# Nanobody swaps against an SCP2 domain-containing protein

The starting design was a 124-residue nanobody (VHH), modelled with all three CDR loops against an SCP2 domain-containing protein from unclassified Alphaproteobacteria. Structures and binding outcomes here all came from prediction, and none was measured in an assay.

Target (possibly one domain of the protein): MDKMSHVITHCIEQLPGLVNGNPQLVWRGRFLNTTFLMKIDSRPYYVTIKEGRIEDIQSGPALLRSWSFAVKASTQAWLKHWETFPEPGWHDIFSMAKTGQASIEGDLHPLMANLRYVKEVLAAPRAMIGG

Starting design: QVQLVESGGGLVQAGGSLRLSCAASRRDPDIVGMAWFRQAPGKEREFVAKINLLVDRATYGDSVKGRFTISRDKGKNTVYLQMDSLKPEDTAVYYCAAFKLRYPYIDSDKYGYWGQGTQVTVSS

A model of the two together, with the target as the first chain:
Amino acid sequence: MDKMSHVITHCIEQLPGLVNGNPQLVWRGRFLNTTFLMKIDSRPYYVTIKEGRIEDIQSGPALLRSWSFAVKASTQAWLKHWETFPEPGWHDIFSMAKTGQASIEGDLHPLMANLRYVKEVLAAPRAMIGG
Amino acid sequence: QVQLVESGGGLVQAGGSLRLSCAASRRDPDIVGMAWFRQAPGKEREFVAKINLLVDRATYGDSVKGRFTISRDKGKNTVYLQMDSLKPEDTAVYYCAAFKLRYPYIDSDKYGYWGQGTQVTVSS
């Protein structure tokens, strides 16, 4: 496993702990109940949220697995987003989408209604990579 | 356990150049960045430069911006510090450090490995 795949795998493995172990973050997302797709190049991660807690993350192709919205970007784009102090344009998923470095797709109502929560979940690996 | 070994230090006249190397004894997939620090006698350790190994982004201390360049060899576990336009104020022991992927529920050091240091002396 190369270094980038190693880092991605460990960040995703720790994501439930990063989110669920933060009571303020869980409270912020308390009304969100959905599964969303986080895609890192060709690697799909189906993140199931129940009342602001990550209940499950499924990796790899999942037949019949539904999702409400997706945030997709390359490995490099996610790693730039996860720098402790990302450069302008990489700090925010909508800025990344505006420049073609990410795509945001599907039913955006749950995303927009819980925007700060979802942004914090997607940025949680910053705590692991820092530097 | 990873060992970091610095080399390339020495004596140089002001305005000159040196290139420091920092070699890691083995690969550690948890190492996500490497940095250079320096310490002159009687002074606190000062950040010089760092490189994020995941995105190859370099960051520099204010006192060395424009004069020093950090780089790495992807094929080797080696990081370099090219030091140009050297000044007597750059005289110090230069240390290489590596920082690891952090696990927030474990209290861990930001920098997991340090080298022994290499002396750089810049004469007038």
């Amino acid at each position: 496993m190369d270094k980038m795949s190693h880092v991605i795998t460990h960040c995703i493995e720790q994501l439930p702990g990063l989110v669920n172990g933060n009571p303020q973050l869980v409270w912020r997302g308390r009304f969100l109940n959905t599964t969303f797709l986080m895609k890192i190049d060709s690697r799909p991660y189906y993140v199931t949220i129940k009342e602001g807690r990550i209940e499950d993350i499924q990796s790899g192709p999942a037949l019949l697995r539904s999702w409400s919205f997706a945030v997709k970007a390359s490995t490099q784009a996610w790693l730039k987003h996860w720098e402790t102090f990302p450069e302008p344009g990489w700090h925010d998923i909508f800025s990344m989408a505006k420049t073609g470095q990410a795509s945001i797709e599907g039913d955006l109502h749950p995303l927009m209604a819980n925007l700060r929560y979802v942004k914090e979940v997607l940025a949680a690996p910053r705590a692991m990579i820092g530097g | 356990q990873v060992q970091l070994v610095e080399s390339g230090g020495g004596l140089v006249q002001a305005g000159g150049s040196l290139r420091l190397s920092c070699a890691a004894s083995r690969r550690d997939p948890d190492i996500v960045g490497m940095a250079w620090f320096r310490q002159a006698p009687g002074k606190e350790r000062e950040f010089v430069a760092k490189i994020n190994l995941l995105v190859d982004r370099a960051t520099y201390g204010d006192s060395v911006k424009g004069r020093f360049t950090i780089s790495r060899d992807k094929g080797k576990n080696t990081v370099y510090l090219q030091m140009d336009s050297l000044k007597p104020e750059d005289t110090a022991v230069y240390y290489c450090a590596a920082f690891k992927l952090r696990y927030p529920y474990i209290d861990s050091d930001k920098y997991g490995y340090w080298g022994q240091g290499t002396q750089v002396t810049v004469s007038s």

Numbering runs sequentially along each chain, without an antibody scheme. CDR1 lay against target Lys3 and His6. In CDR2, Leu54 sat among target Lys3, Val7, Leu79 and Ile129, and Arg57 formed salt bridges with target Glu83 and Glu87. CDR3 covered target His10, Gln14, Leu18 and Met128. All swaps were in the binder, and each mutant was built from and compared with the reference, the best design up to that point.

## p.Tyr103Arg

When it came to p.Tyr103Arg, predicted binding stayed about where it was, and the reference stood. In CDR3, Tyr103 had hydrogen-bonded to target His10 and rested against Gln14 and Met128. Arginine kept only the Gln14 contact, so the contacts alone did not explain the tie.

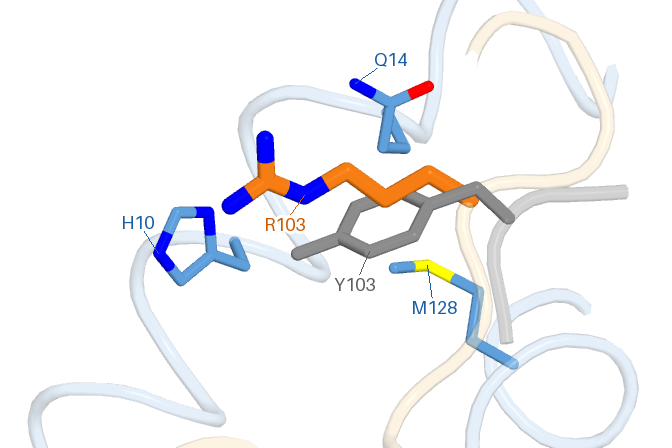
p.Tyr103Arg beside target His10, Gln14 and Met128, with the old side chain gray, the new one orange and target residues blue. The close-ups each come from a single predicted structure, whose polar contacts are dashed; the text follows the consensus of the predictions, so the two can differ.

## p.Asn52Tyr and p.Pro104Tyr

Following p.Asn52Tyr and p.Pro104Tyr, the modelled complex was far less stable, with no reliable placement of the binder. Asn52 in CDR2 had only grazed target Glu83, while Pro104 in CDR3 had leaned on target Leu18. Either bulky tyrosine might have crowded the interface.

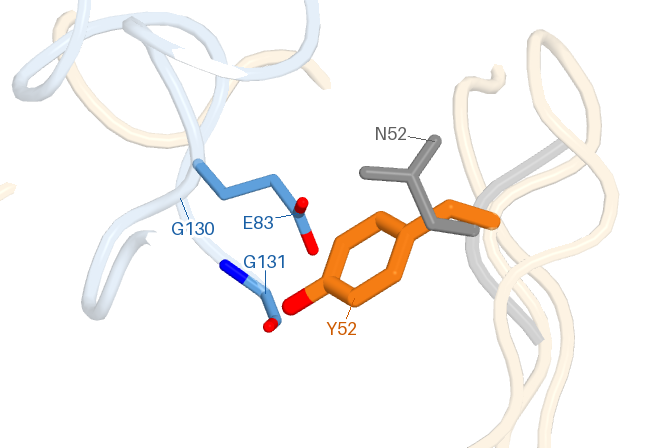
p.Asn52Tyr laid onto the earlier pose, near target Glu83, Gly130 and Gly131.

## p.Pro29Val and p.Ile31Tyr

Given p.Pro29Val and p.Ile31Tyr, the model expected greatly diminished binding and could not settle on a pose. Pro29 had rested on target His6, and the Ile31 backbone had hydrogen-bonded to target Lys3. Losing proline's rigidity or adding a large ring could have reshaped CDR1.

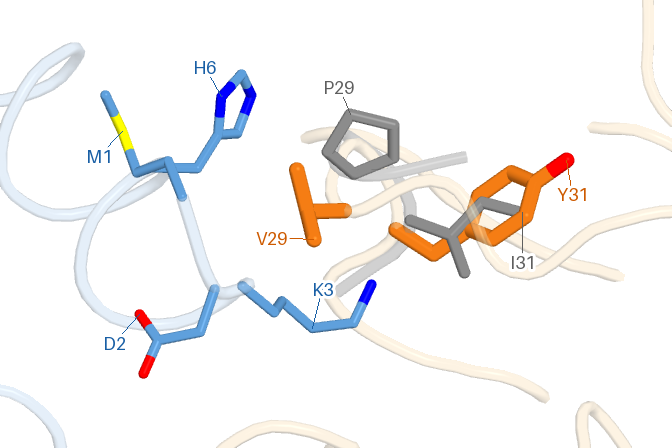
p.Pro29Val and p.Ile31Tyr laid onto the earlier pose, near target Met1, Asp2, Lys3 and His6.

## p.Val55Thr and p.Lys110Arg

The predicted outcome of p.Val55Thr and p.Lys110Arg was a more stable complex, and this mutant became the reference. Threonine resembles valine in shape but carries a hydroxyl. In CDR2 it kept valine's contacts with target Leu79, Lys80 and Glu83 and added a hydrogen bond to Glu83. In CDR3, Lys110 had brushed target Gly131, whereas Arg110 made no lasting contact. The new bond was a plausible source of the gain, although neither swap was tried alone.

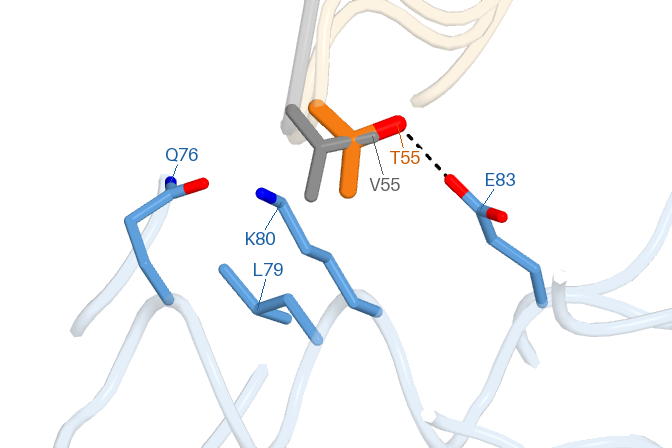
p.Val55Thr with target Gln76, Leu79, Lys80 and Glu83.

## p.Tyr103Arg, with Thr55 and Arg110 in place

In terms of predicted binding, p.Tyr103Arg made the binder inferior to the new reference. Tyrosine had lain against target His10, Gln14 and Met128, and this time arginine held none of them. The flexible, charged chain seemed a less dependable fit than the ring, with a cost that depended on the rest of the binder.

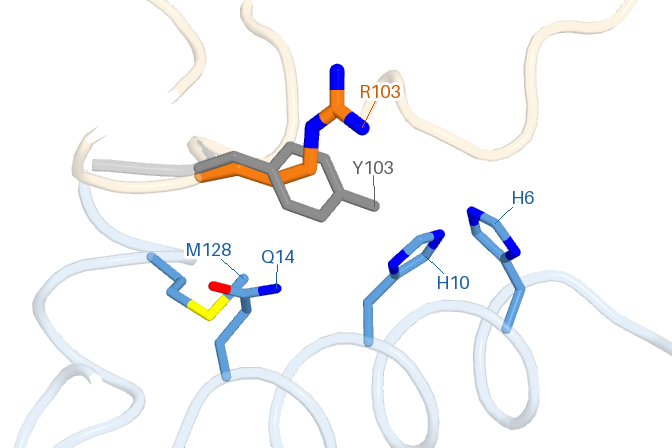
p.Tyr103Arg with target His6, His10, Gln14 and Met128.

## p.Leu53Glu and p.Pro104Thr

With p.Leu53Glu and p.Pro104Thr, predicted binding got worse. Leu53 in CDR2 had made no regular contact, and glutamate there formed a salt bridge with target Lys3, although binder Asp28 lost its backbone bond to that lysine. Thr104 gave up proline's contact with target Leu18 and only skimmed Met128.

Nearby, binder Tyr103 left target Met128, Tyr105 reached target Leu18, and Arg102 gained hydrogen bonds to target His10 and Ala127. The new contacts apparently did not offset the losses.

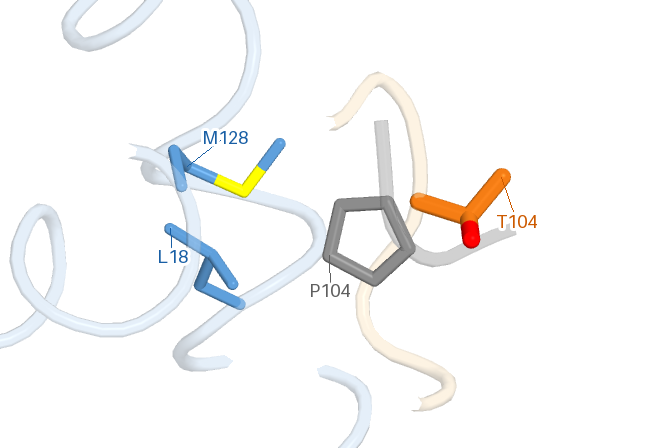
p.Pro104Thr with target Leu18 and Met128.

## p.Thr55Leu and p.Tyr105Leu

Following p.Thr55Leu and p.Tyr105Leu, the computed complex was much less stable. Leu105 in CDR3 touched target Gly17, as tyrosine had in the reference. Leu55 kept threonine's neighbours but lost the hydrogen bond to target Glu83. Binder Leu54 also lost its backbone bond to target Gln76 and its contact with Ile129, and binder Arg57 its bond to the target Phe85 backbone. This suggested that the larger leucine had displaced CDR2, though the swaps were not separated.

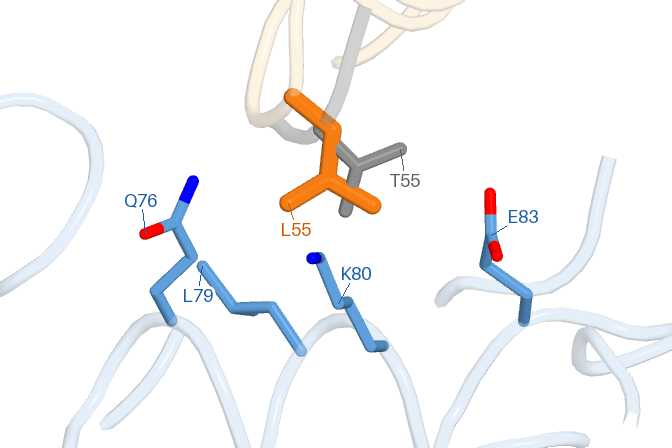
p.Thr55Leu with target Gln76, Leu79, Lys80 and Glu83.

## p.Arg102Leu and p.Tyr103Arg

Given p.Arg102Leu and p.Tyr103Arg, the model expected diminished binding. Leu102 preserved arginine's contact with target Met128, including the backbone-to-backbone hydrogen bond, which needs no particular side chain. Arg103 only brushed target His10 and lost Gln14 and Met128. It had already been unfavorable alone in this reference, so leucine showed no sign of rescuing it.

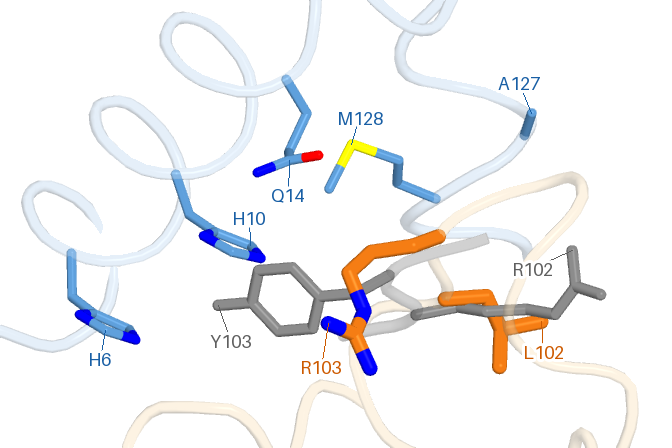
p.Arg102Leu and p.Tyr103Arg with target His6, His10, Gln14, Ala127 and Met128.

## p.Tyr105Pro

The modelled outcome of p.Tyr105Pro was a stabilized complex, and the swap was carried forward. Tyrosine had touched target Gly17, while proline had no persistent contact. The gains lay in neighbouring binder residues: Arg102 hydrogen-bonded to the target Ala127 backbone, Pro104 reached target Gln14, and Ile106 settled against Ala127. Proline restricts the backbone, so it probably held CDR3 in a better-fitting shape.

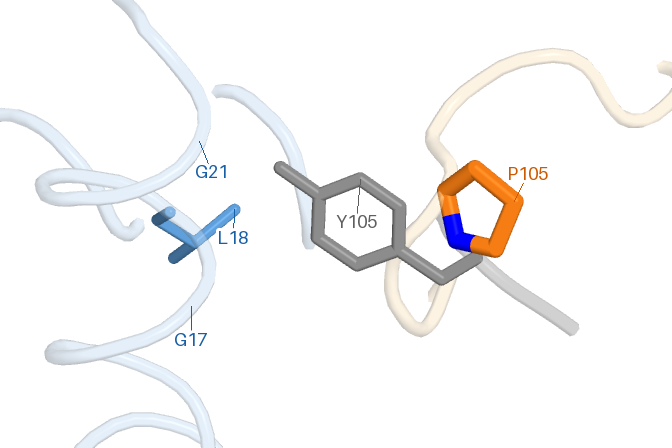
p.Tyr105Pro with target Gly17, Leu18 and Gly21.

## p.Ile31Trp and p.Tyr103Met

As for binding the target, p.Ile31Trp and p.Tyr103Met presumably left the binder far inferior to the reference. Trp31 kept the backbone bond to target Lys3. Met103 still met target Gln14 and Met128 but lost tyrosine's hydrogen bond and packing with His10, which binder Leu101 now touched. That loss or tryptophan's bulk could have been responsible.

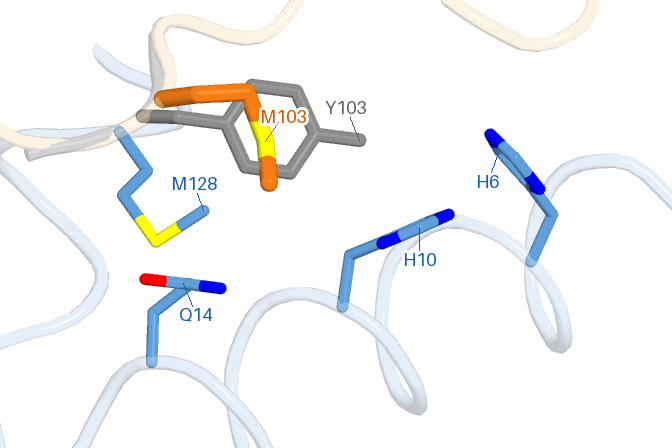
p.Tyr103Met with target His6, His10, Gln14 and Met128.

## p.Leu101Glu and p.Ile106Tyr

When it came to p.Leu101Glu and p.Ile106Tyr, predicted binding got far worse, and no trustworthy pose emerged. In CDR3, Leu101 had nestled against target Val7, Met128 and Ile129, and Ile106 against target Ala127. Burying a charge in that nonpolar patch would probably be costly, though the larger tyrosine may also have interfered.

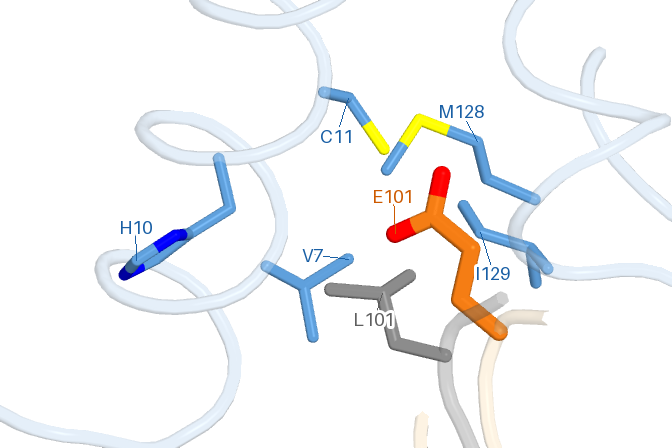
p.Leu101Glu laid onto the earlier pose, near target Val7, His10, Cys11, Met128 and Ile129.

## p.Leu54His and p.Pro104Asp

Following p.Leu54His and p.Pro104Asp, the predicted complex was far less stable and its geometry uncertain. Leu54 had sat among target Lys3, Val7, Leu79 and Ile129, with a backbone bond to Gln76. Pro104 had covered target Gln14 and Leu18. Both swaps put polar groups where nonpolar side chains had fitted, so either could have done the damage.

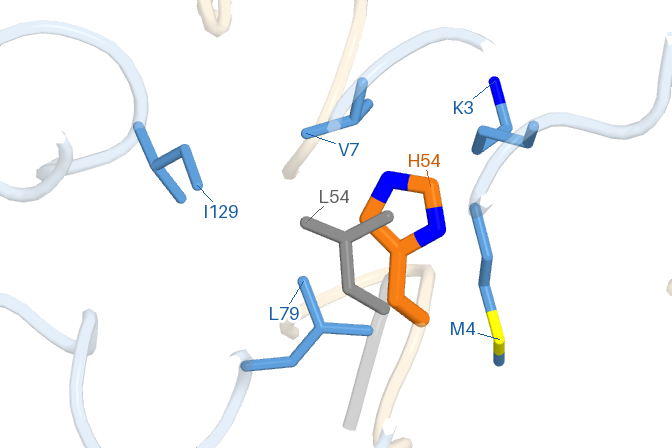
p.Leu54His laid onto the earlier pose, near target Lys3, Met4, Val7, Leu79 and Ile129.

## p.Arg27Glu and p.Ile31Val

Given p.Arg27Glu and p.Ile31Val, the model expected improved binding, and both entered the reference. Arg27 in CDR1 had not engaged the target, whereas glutamate formed a salt bridge with target Lys3. The smaller Val31 kept the backbone bond to that lysine. Complementary charge was a likely explanation, but valine's share remained unknown.

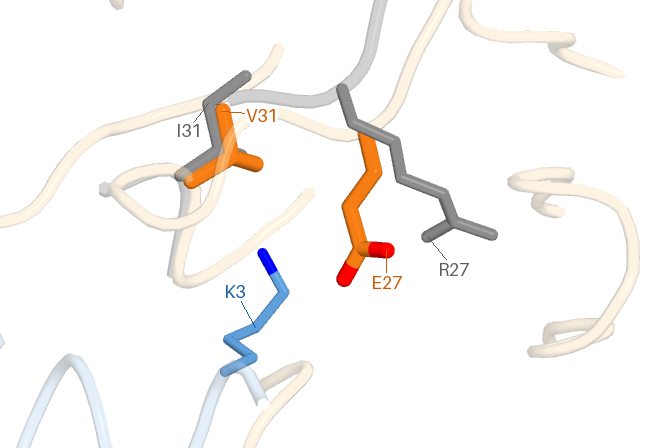
p.Arg27Glu and p.Ile31Val with target Lys3.

## p.Pro104Thr and p.Ile106Leu

The computed outcome of p.Pro104Thr and p.Ile106Leu was a strongly destabilized complex. Pro104 had spanned target Gln14, Leu18 and Met128, while threonine merely grazed Gln14. Leu106, an isomer of isoleucine, lost target Ala127. Precise shape seemed to matter along this part of CDR3.

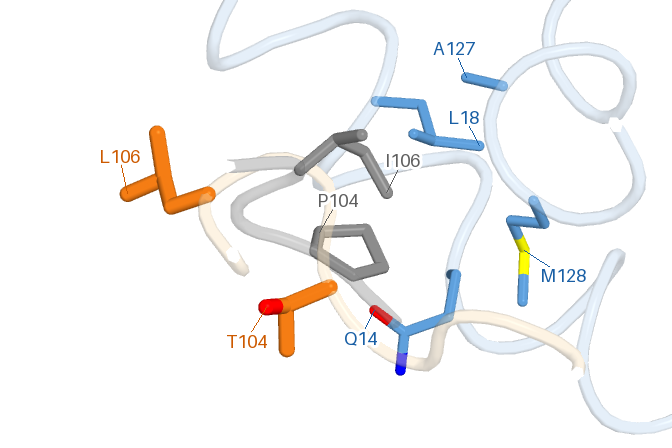
p.Pro104Thr and p.Ile106Leu with target Gln14, Leu18, Ala127 and Met128.

## p.Leu101Phe and p.Ile106His

In terms of expected binding, p.Leu101Phe and p.Ile106His made the binder far inferior to the reference. Phe101 kept target Val7, Met128 and Ile129 and added His10 and Cys11. However, His106 lost target Ala127, binder Arg102 lost its bond to that residue's backbone, and binder Pro104 left target Gln14 and Leu18. Either new ring may have pushed the rest of CDR3 away.

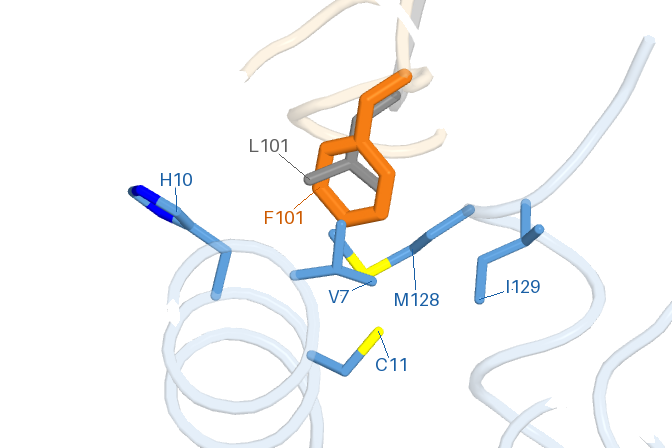
p.Leu101Phe with target Val7, His10, Cys11, Met128 and Ile129.

## p.Val31Ile and p.Pro104Thr

With p.Val31Ile and p.Pro104Thr, modelled binding got far worse. The restored Ile31 kept the backbone bond to target Lys3, but binder Glu27 lost its salt bridge there. Thr104 held none of proline's contacts with target Gln14, Leu18 and Met128, so both CDR1 and CDR3 had given ground.

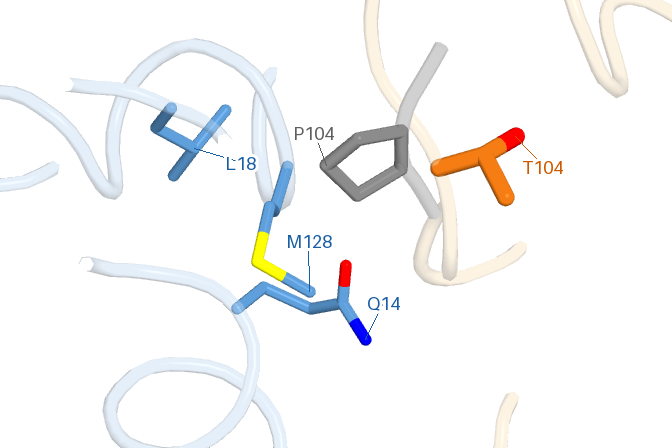
p.Pro104Thr with target Gln14, Leu18 and Met128.

## p.Leu54Asn and p.Phe99Tyr

Following p.Leu54Asn and p.Phe99Tyr, the predicted complex was much less stable, and the binder could not be placed with confidence. Small, polar asparagine probably made a poor substitute for leucine against target Val7, Leu79 and Ile129. Phe99 in CDR3 had rested on target Gly131, where an added hydroxyl might also have been unwelcome.

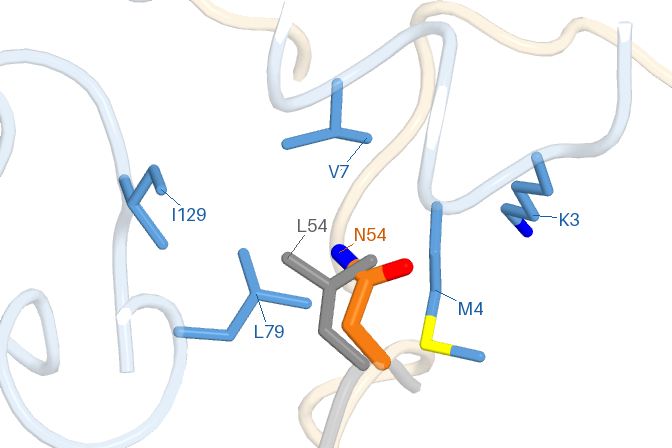
p.Leu54Asn laid onto the earlier pose, near target Lys3, Met4, Val7, Leu79 and Ile129.

## p.Pro104Thr

Given p.Pro104Thr alone, the model expected diminished binding. Threonine again lost target Gln14, Leu18 and Met128, suggesting that proline supplied both a nonpolar surface and a useful bend. The drop was smaller than when this swap was paired with p.Ile106Leu or p.Val31Ile in the same reference, so those partners probably carried costs of their own.

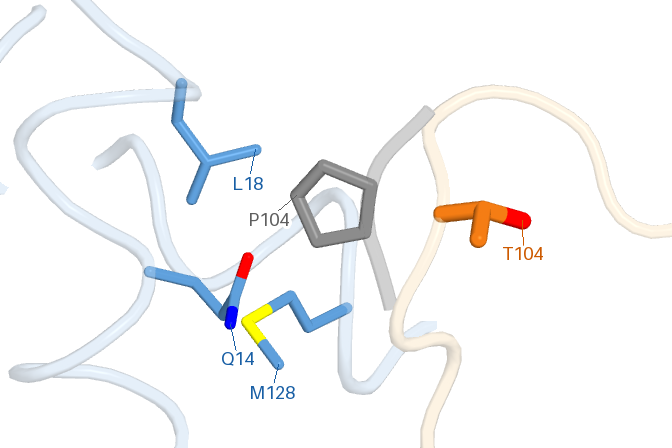
p.Pro104Thr with target Gln14, Leu18 and Met128.

## The final design and what the target wants

The best design carried p.Arg27Glu, p.Ile31Val, p.Val55Thr, p.Tyr105Pro and p.Lys110Arg. It was predicted to bind far better than the start, with a confidently modelled interface.

Final design: QVQLVESGGGLVQAGGSLRLSCAASREDPDVVGMAWFRQAPGKEREFVAKINLLTDRATYGDSVKGRFTISRDKGKNTVYLQMDSLKPEDTAVYYCAAFKLRYPPIDSDRYGYWGQGTQVTVSS

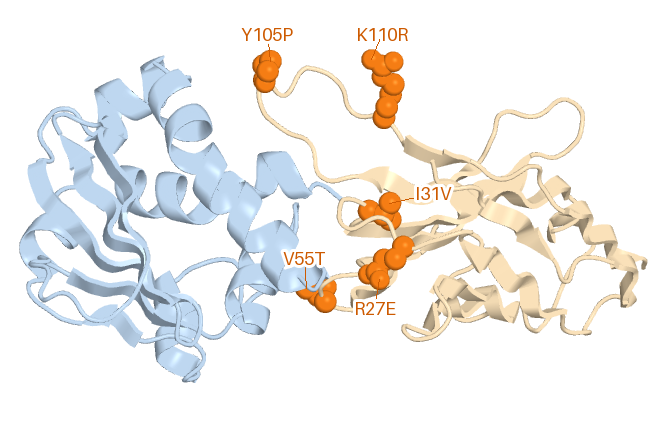
The whole final complex, with the target pale blue, the binder pale orange and side chains that differ from the start as orange spheres.

The predictions favored leucines at binder positions 54 and 101, against the nonpolar surface of target Val7, Leu79, Met128 and Ile129. Around that core they favored matched polar groups: Glu27 facing target Lys3, with a compact Val31 nearby, Thr55 bonding to target Glu83, and Arg57 bridging target Glu83 and Glu87. In CDR3, they favored Tyr103 against target His10, Pro104 against target Gln14 and Leu18, Pro105 as a likely backbone restraint, and Ile106 against target Ala127, with Arg102 bonding to the target backbone.

The predictions argued against threonine at binder position 104 and, depending on background, arginine at 103. On the weaker evidence of paired swaps, they also argued against polar residues at 54 or 101, large rings at 31, leucine at 55 and replacing Ile106. New contacts tended to accompany better predicted binding only when the neighbouring ones survived.